Side-chain swaps in a nanobody against an acyl carrier protein

The target is an acyl carrier protein from Microbispora: MDVDALVERINDFIGRHAGHAPESIDTDIFEQGYVSSIFSVNILTWVEKTFGLEVLSEDLRIDNFRTVRSIADFIERKQAASATQ

The starting nanobody, numbered sequentially rather than by an antibody scheme, is: QVQLVESGGGLVQPGGSLRLSCAASGFTSSTLPMGWFRQDPGKEREFVAALEPSSGETAYADSVKGRFTISRDNAKNTLYLQMNNPKPEDTAVYYCARLVLETRGGTEFWVFYWGQGTQVTVSS

Predicted complex (target, then binder):
């Protein structure tokens, strides 16, 4: 998937839950208060359903989900792994 | 040490109501997120609702918005799911879940703790 398109989708998702998109793709969305800890449930569910990915217990490092950039990188890594090519 | 115990499941008619309870014990903090998931046999687990205790913020799956309400009794450390106007497609085993932050090797992880589940059957 095009990285810019993925970032746009993640910004849209965060915006629906936070009321506005983060200031930049490197903004820590939990530390800066854009989302509460309940967002962890929302983002995990959304990633699995939207991208057809299996999120494993070892994937649940919170650093994977702190920023738009890290979420995008995580999705790309999981998509590459599932392609097995 | 940590324990989540669901109760209140059973048979309910469409249009009726049912309240599920989840008693939490052994957790060191009551401010961590809690929620409800459900699973039909042979299908993947589905998110239903979650509550963030410190803010009172809630989240719901689109399929249950306006029908189900999540709430918590801080004094009893108990999570509730009020199921109003249930439909046959709400039939599932309902699991209480709690999110905990755990550090492993200097890295923070989200770890889910689960109850054993309570069956809800919506007959027609």
């Amino acid at each position: 998937m095009d990285v810019d398109a993925l970032v746009e989708r993640i910004n849209d998702f965060i915006g629906r839950h936070a009321g506005h998109a983060p200031e930049s793709i490197d903004t820590d969305i939990f530390e800066q208060g854009y989302v509460s800890s309940i967002f962890s449930v929302n983002i995990l569910t959304w990633v699995e359903k939207t991208f057809g990915l299996e999120v494993l217990s070892e994937d649940l490092r919170i650093d994977n989900f702190r920023t738009v950039r890290s979420i995008a990188d995580f999705i790309e890594r999981k998509q590459a792994a599932s392609a097995t090519q | 040490q940590v324990q989540l115990v669901e109760s209140g499941g059973g048979l309910v008619q469409p249009g009726g109501s049912l309240r599920l309870s989840c008693a939490a014990s052994g957790f060191t903090s009551s401010t961590l997120p809690m929620g409800w998931f459900r699973q039909d046999p042979g299908k993947e687990r589905e998110f239903v609702a979650a509550l963030e205790p410190s803010s009172g913020e809630t989240a719901y799956a689109d399929s249950v918005k306006g029908r189900f309400t999540i709430s918590r009794d801080n004094a009893k450390n108990t999570l509730y799911l009020q199921m109003n106007n249930p439909k046959p497609e709400d039939t599932a085993v309902y699991y209480c879940a709690r999110l905990v932050l755990e550090t492993r090797g200097g890295t923070e992880f989200w770890v889910f703790y689960w109850g054993q589940g309570t069956q809800v059957t919506v007959s027609s």

All structures and binding outcomes described here are computed predictions, and none has been checked by experiment.

The first mutant carries p.Pro33Leu in CDR1, and its predicted affinity is essentially unchanged. Proline rests against target Ser37, whereas leucine reaches the neighbouring Ile38. The binder's Glu52 and the backbone of its Leu32 also gain hydrogen bonds to target Ser37, and framework Phe37 meets target Val41. These additions bring no net benefit, so the starting design remains the template.

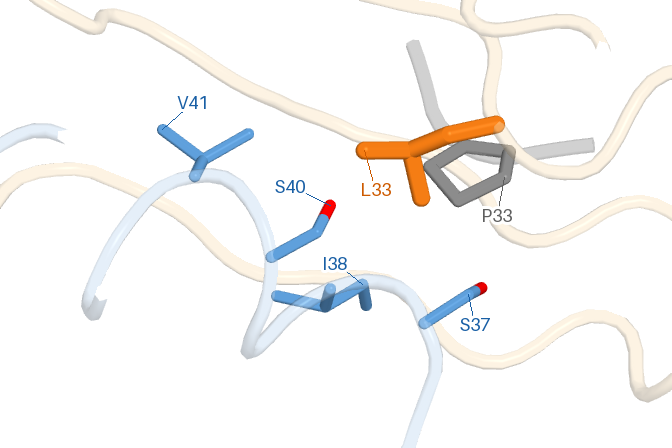
The p.Pro33Leu swap, with the old side chain gray, the new one orange, and target Ser37, Ile38, Ser40 and Val41 blue. Here and below, any dashes link polar atoms that lie close in one sampled model; the text follows the consensus of the predictions, so the two can differ.

With p.Ala50Gly in CDR2 and p.Glu108Lys and p.Phe109His in CDR3, predicted affinity falls sharply. The mutant cannot be placed reliably on the target. In the template, Ala50 touches target Ile38, Glu108 forms a salt bridge with target Arg66, and Phe109 lies across target Glu58, Leu60 and Arg61. A lysine facing arginine is a plausible liability, but its effect cannot be separated from the other swaps.

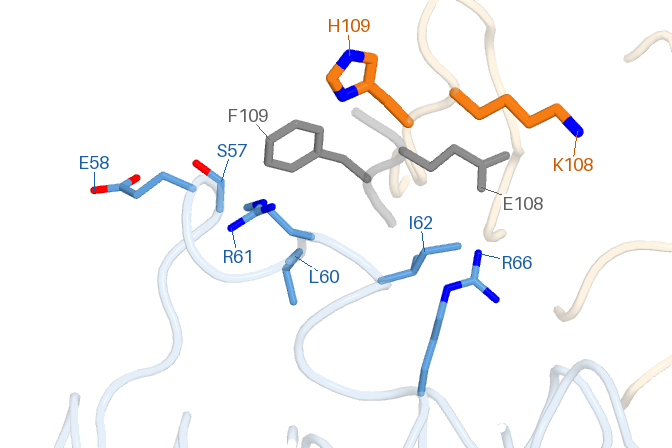
The p.Phe109His and p.Glu108Lys swaps overlaid on the template's pose, near target Glu58, Leu60, Arg61 and Arg66.

Combining p.Pro33Leu with the CDR3 swaps p.Leu101Thr and p.Phe109Trp is predicted to boost binding. Leu33 again reaches target Ile38, and binder Glu52 gains a hydrogen bond to the backbone of target Ser37. Thr101 keeps the contact with target Ile62, while Trp109 covers target Glu58, Leu60 and Arg61 as phenylalanine did. Since Leu33 alone was neutral, the gain probably involves CDR3, perhaps through the broader indole ring. This mutant becomes the template.

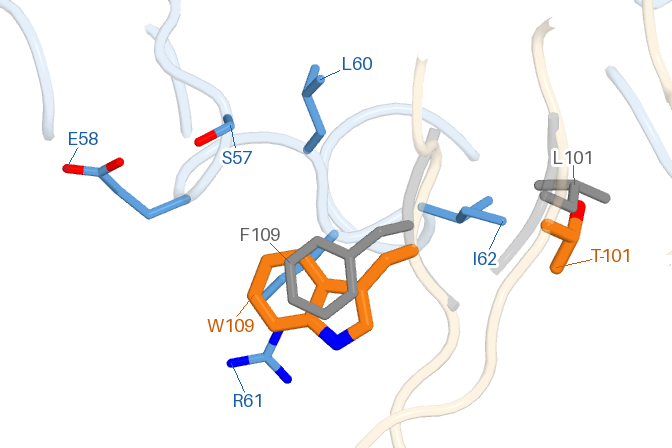
The p.Phe109Trp and p.Leu101Thr swaps beside target Glu58, Leu60, Arg61 and Ile62.

A mutant with p.Leu32Arg in CDR1 and p.Leu99Met and p.Phe112Ile in CDR3 is expected to be a much weaker binder. Positions 32 and 99 only graze target Ser37 and Ser40, respectively, before and after. The visible difference is at 112, where phenylalanine spans target Leu44 and Leu60 but isoleucine reaches only Leu60. That lost packing is a likely contributor, though it is not isolated here.

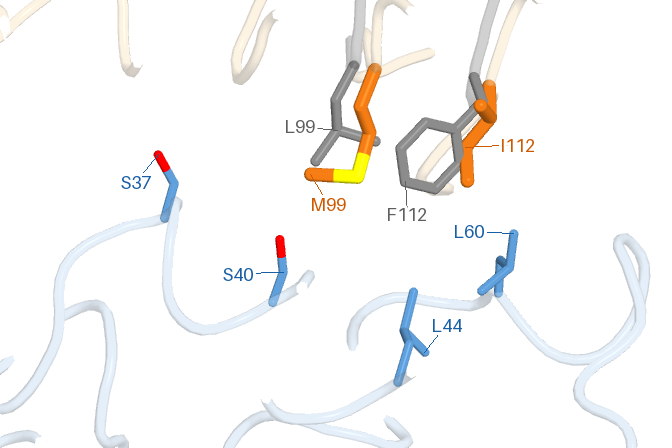
The p.Phe112Ile and p.Leu99Met swaps with target Ser37, Ser40, Leu44 and Leu60.

On its own, p.Trp110Leu in CDR3 makes predicted affinity fall steeply. The template's tryptophan sits among target Phe30, Ser40, Leu44, Leu60, Ile62 and Phe65, a largely hydrophobic pocket lined by helical residues, and shares a main-chain hydrogen bond with Leu60. With leucine, no dependable binding mode emerges. Hydrophobic character alone appears insufficient, and the pocket probably needs the bulk and flat shape of the indole.

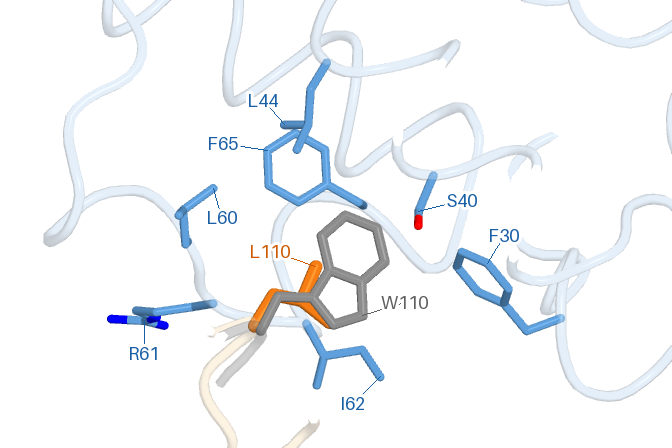
The p.Trp110Leu swap among target Phe30, Leu44, Leu60, Ile62 and Phe65.

For p.Thr58Asn in CDR2 together with p.Glu108Asn and p.Phe112Leu, predicted affinity is far lower, and the geometry of the complex is uncertain. The template's Thr58 hardly reaches target Ile38, making the other swaps likelier causes. Asn108 lacks the charge that pairs with target Arg66, and Leu112 lacks the ring that covers target Leu44 and Leu60.

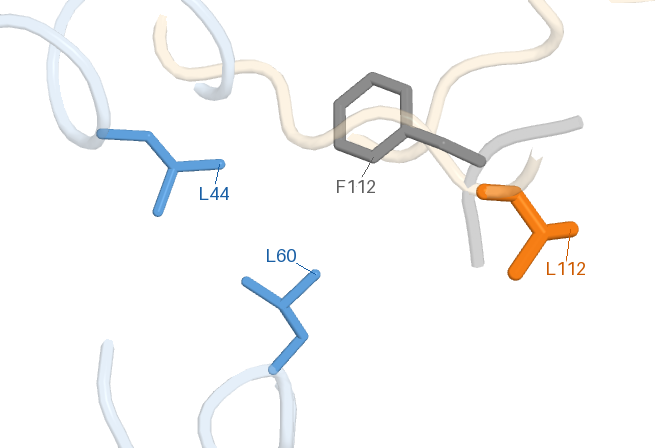
The p.Phe112Leu swap superimposed on the template's pose, beside target Leu44 and Leu60.

The set p.Leu33Ile, p.Thr107Arg and p.Phe112Gln is predicted to diminish binding greatly. There is no trustworthy structure to inspect, so the template's contacts are the only guide. Isoleucine changes the branching next to target Ile38, Arg107 puts a positive charge where CDR3 leans on target Arg61, and Gln112 offers a polar amide to target Leu44 and Leu60. Any of these could contribute.

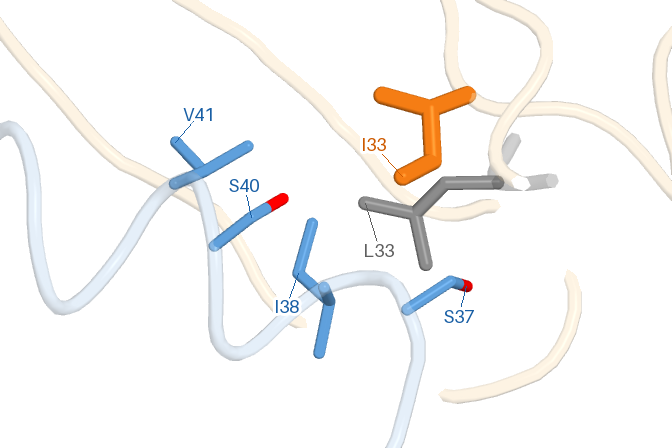
The p.Leu33Ile swap near target Ser37, Ile38, Ser40 and Val41.

When p.Leu32Met, p.Glu108Asp and p.Trp109Pro come together, predicted affinity falls a long way, and the nanobody finds no convincing placement. Proline removes the ring lying over target Glu58, Leu60 and Arg61. It may also distort CDR3 between binder residues 108 and 110, whose main chain bonds to target Ile62 and Leu60. The shares of the shorter acid and the methionine are unknown.

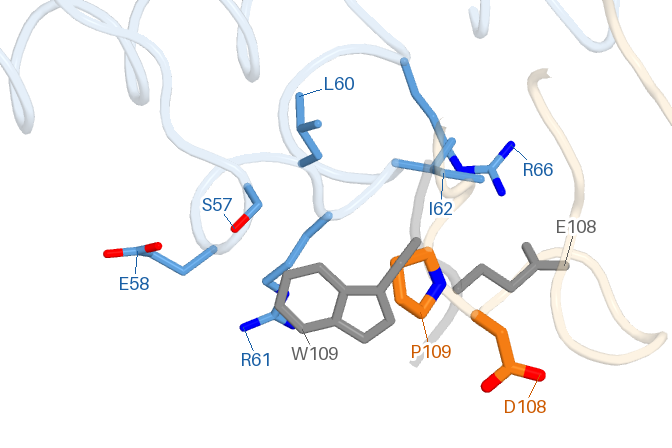
The p.Trp109Pro and p.Glu108Asp swaps set on the template's pose, with target Glu58, Leu60, Arg61, Ile62 and Arg66.

The mutant bearing p.Leu33Gly, p.Leu99Ile and p.Trp110Ile is expected to be a far weaker binder. Its position on the target is unresolved. Glycine leaves no side chain for target Ile38, and isoleucine is much smaller than the tryptophan that fills the pocket by target Phe30 and Phe65. Given the earlier leucine result, the swap at 110 could well be enough.

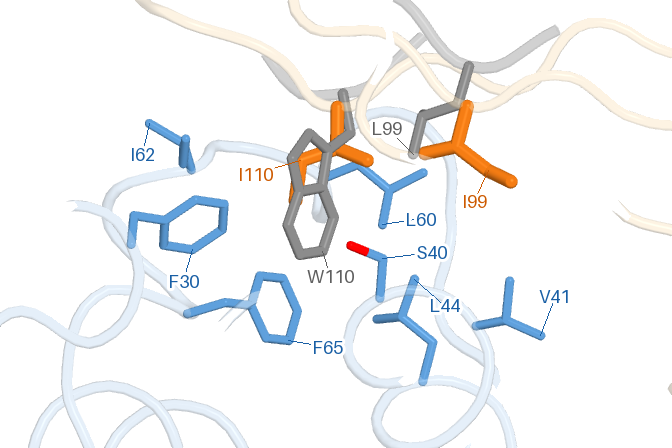
The p.Trp110Ile and p.Leu99Ile swaps among target Phe30, Ser40, Leu44, Ile62 and Phe65.

The single swap p.Trp109Asp leaves predicted affinity much lower. Aspartate gives up the packing on target Glu58, Leu60 and Arg61 and merely brushes Ile62. The nanobody also moves, losing the hydrogen bond from its Glu57 to target Ser36, the contact of its Thr107 with target Arg61, and the main-chain bond from its Glu108 to target Ile62. A ring here seems to steady the whole interface, and an acid may also be repelled by target Glu58.

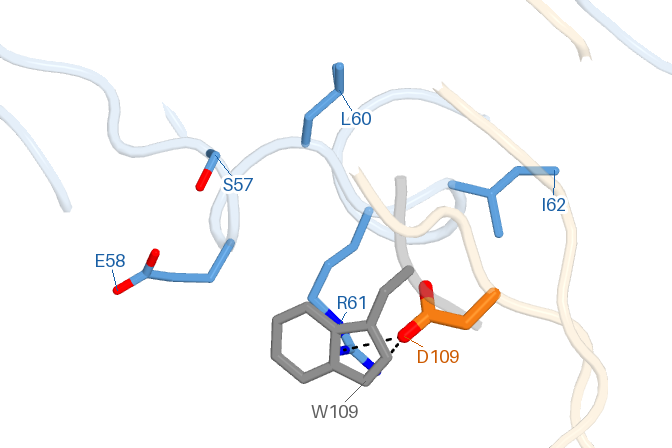
The p.Trp109Asp swap beside target Glu58, Leu60, Arg61 and Ile62.

In CDR2, p.Glu52Tyr is predicted to diminish binding severely. Glutamate hydrogen-bonds to both the backbone and the side chain of target Ser37 and lies against Ile38, whereas tyrosine makes no lasting contact. Binder Leu33, Phe47 and Glu57 also lose their interactions with target Ile38, Val41 and Ser36, respectively. Trp110 picks up target Ile43, which does not compensate. The bulky ring apparently cannot stand in for a well-placed carboxylate.

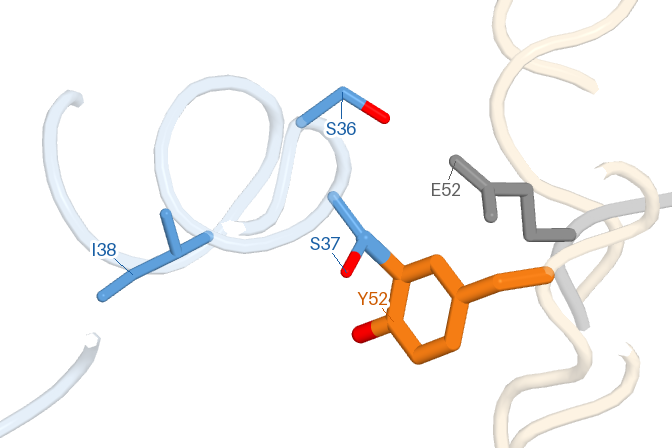
The p.Glu52Tyr swap with target Ser36, Ser37 and Ile38.

With p.Thr58Val, p.Trp110Glu and p.Phe112Trp, predicted affinity falls heavily, and no well-defined complex results. Glu110 would bring a charge into the hydrophobic pocket, where shedding its water is costly. That is the most plausible cause, so this mutant says little about valine at 58 or about whether a tryptophan at 112 could fit over target Leu44 and Leu60.

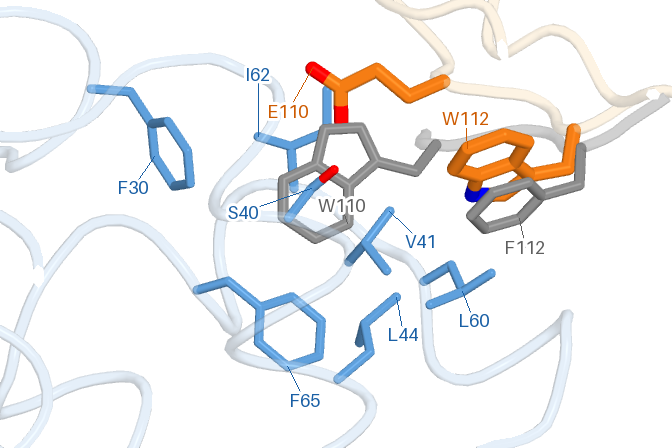
The p.Trp110Glu and p.Phe112Trp swaps overlaid on the template's pose, among target Phe30, Leu44, Leu60 and Phe65.

Introducing p.Leu32Ile, p.Leu33Phe and p.Glu108Asp leaves predicted affinity about where it was. Ile32 packs against target Ser37 and bonds to it through the binder backbone, while Phe33 reaches target Val41 as well as Ile38. Asp108 keeps its hold on target Ile62 but loses the salt bridge to Arg66. Elsewhere, binder Ala50 gains target Ile38, binder Phe112 replaces Phe47 on target Val41, and binder Glu57 loses its bond to target Ser36. Gains and losses may cancel, and the template is kept.

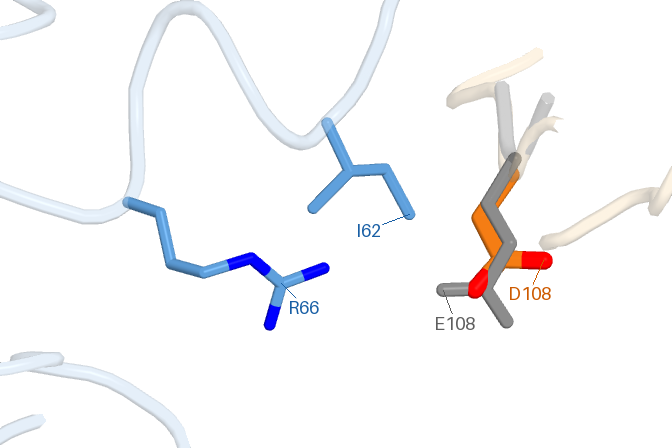
The p.Glu108Asp swap next to target Ile62 and Arg66.

Taken alone, p.Phe112Gln is expected to give a much weaker binder. The ring over target Leu44 and Leu60 is gone, and the model no longer settles on an interface. A polar amide presumably covers these leucines poorly. This swap would suffice to explain the earlier result with Ile33 and Arg107, leaving their own effects open.

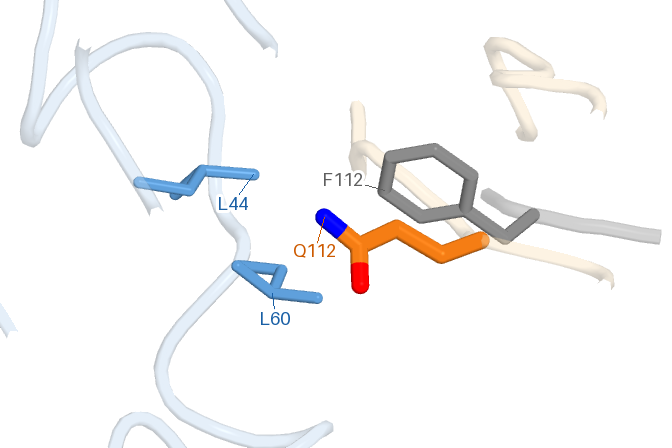
The p.Phe112Gln swap against target Leu44 and Leu60.

After p.Leu33Gln, predicted affinity is far lower. Glutamine still touches target Ile38 and adds hydrogen bonds to target Ser40 and the backbone of Ser37 and Ile38, while binder Ala59 loses its contact with that isoleucine. The contacts do not readily explain so large a drop. One possibility is that the new bonds fail to repay the cost of burying an amide, a cost that proline, leucine and phenylalanine avoid.

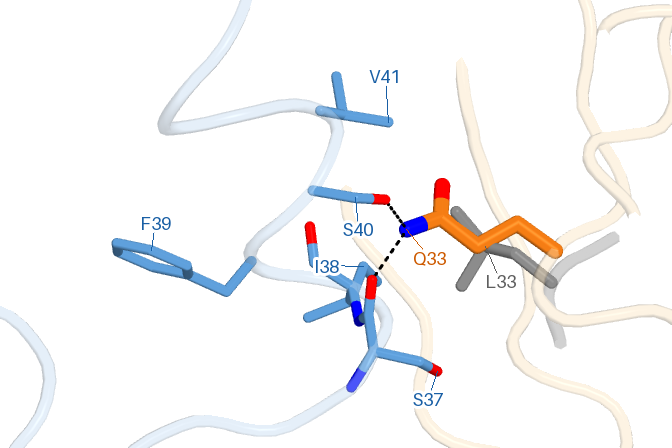
The p.Leu33Gln swap near target Ser37, Ile38, Ser40 and Val41.

Together, p.Glu57Phe, p.Thr101Leu and p.Glu108Val are predicted to diminish binding drastically, leaving no credible docked arrangement. Phe57 cannot supply the side-chain hydrogen bond to target Ser36, and Val108 cannot pair with target Arg66. Leu101 was accommodated against target Ile62 in the starting design, so suspicion rests mainly on the loss of the glutamates.

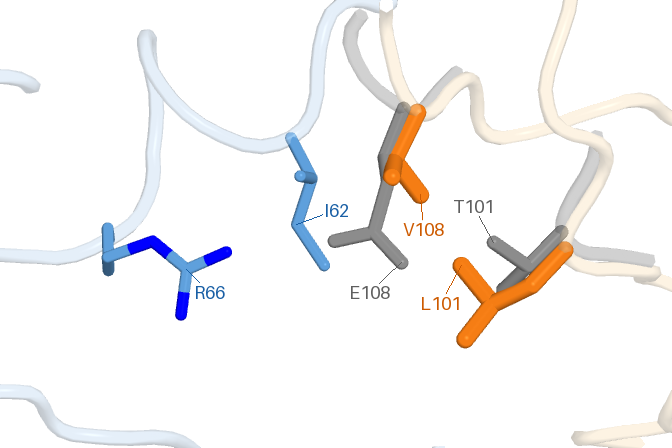
The p.Glu108Val and p.Thr101Leu swaps with target Ile62 and Arg66.

With p.Leu32Ile by itself, predicted affinity rises. Leucine only skims target Ser37, whereas isoleucine packs against it and makes a hydrogen bond through its own backbone. That bond also appeared in the neutral first mutant, so the added packing, or a CDR1 conformation favoured by the beta-branched side chain, may be what matters. The result suggests that Phe33, Asp108 or both masked this benefit earlier. Ile32 joins the template.

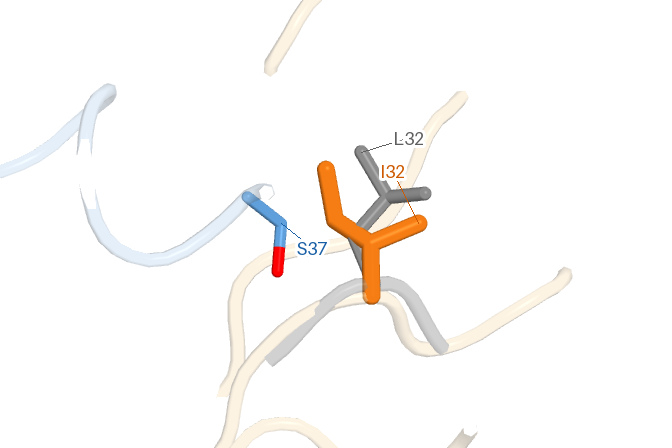
The p.Leu32Ile swap beside target Ser37.

For the mutant with p.Met34Ile in CDR1, p.Thr107Arg and p.Phe112Gly, predicted affinity is much lower, and its placement is unreliable. The template's Met34 has no stable contact with the target, and Arg107 again would approach target Arg61. Glycine strips away the side chain covering target Leu44 and Leu60, a likely cause given the sensitivity of position 112.

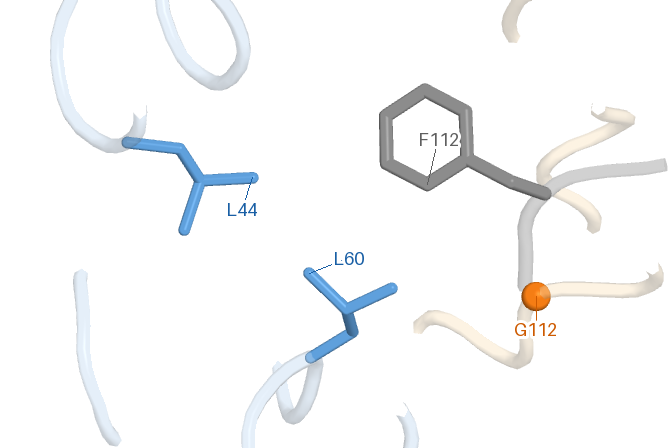
The p.Phe112Gly swap with target Leu44 and Leu60.

The CDR2 swap p.Glu57Asp is expected to yield a weaker binder. Glutamate hydrogen-bonds to Ser36, in a target loop, and lies along target Ile38. Aspartate loses the bond and scarcely meets the isoleucine. Because the charge is unchanged, the missing methylene and shorter reach are the probable reason.

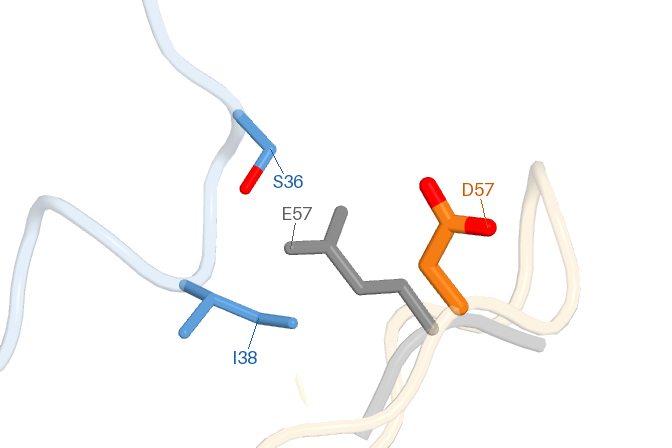
The p.Glu57Asp swap near target Ser36 and Ile38.

The best design overall carries p.Leu32Ile, p.Pro33Leu, p.Leu101Thr and p.Phe109Trp. Its interface is modelled with confidence, and its predicted affinity is far higher than that of the starting nanobody. Its sequence is: QVQLVESGGGLVQPGGSLRLSCAASGFTSSTILMGWFRQDPGKEREFVAALEPSSGETAYADSVKGRFTISRDNAKNTLYLQMNNPKPEDTAVYYCARLVTETRGGTEWWVFYWGQGTQVTVSS

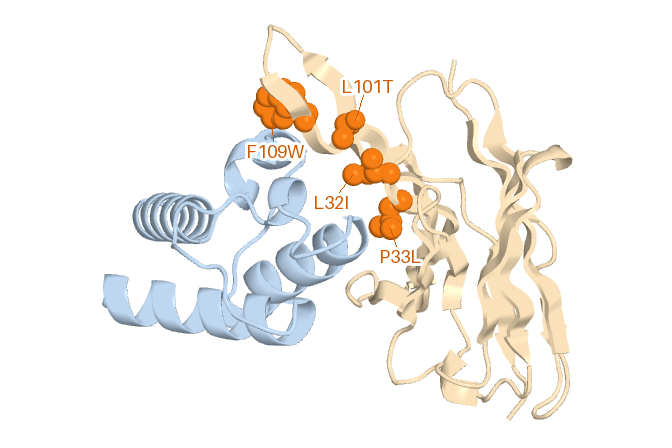
The whole final complex, with the target pale blue, the binder pale orange, and side chains that differ from the start as orange spheres.

Against this target, the predictions favour an aromatic CDR3. Binder Trp110 fills the pocket around target Phe30, Leu44, Leu60, Ile62 and Phe65, and binder Phe112 covers target Leu44 and Leu60. Position 109 needs a ring over target Glu58, Leu60 and Arg61, with tryptophan, accompanied by Thr101, in the best design. Main-chain bonds to target Leu60 and Ile62 secure this loop, and glutamate at 108 has the length to reach target Arg66.

Around target Ser36 to Val41, the predictions favour isoleucine at binder position 32, a nonpolar residue such as leucine at 33, and glutamates at 52 and 57 to bond with target Ser37 and Ser36. Binder Ala59 adds packing on target Ile38, as do framework Phe37 and Phe47 on target Val41. They disfavour replacing the CDR3 rings with smaller or polar side chains, putting tyrosine at 52, shortening the acid at 57, and placing an amide at 33, even one that makes new hydrogen bonds.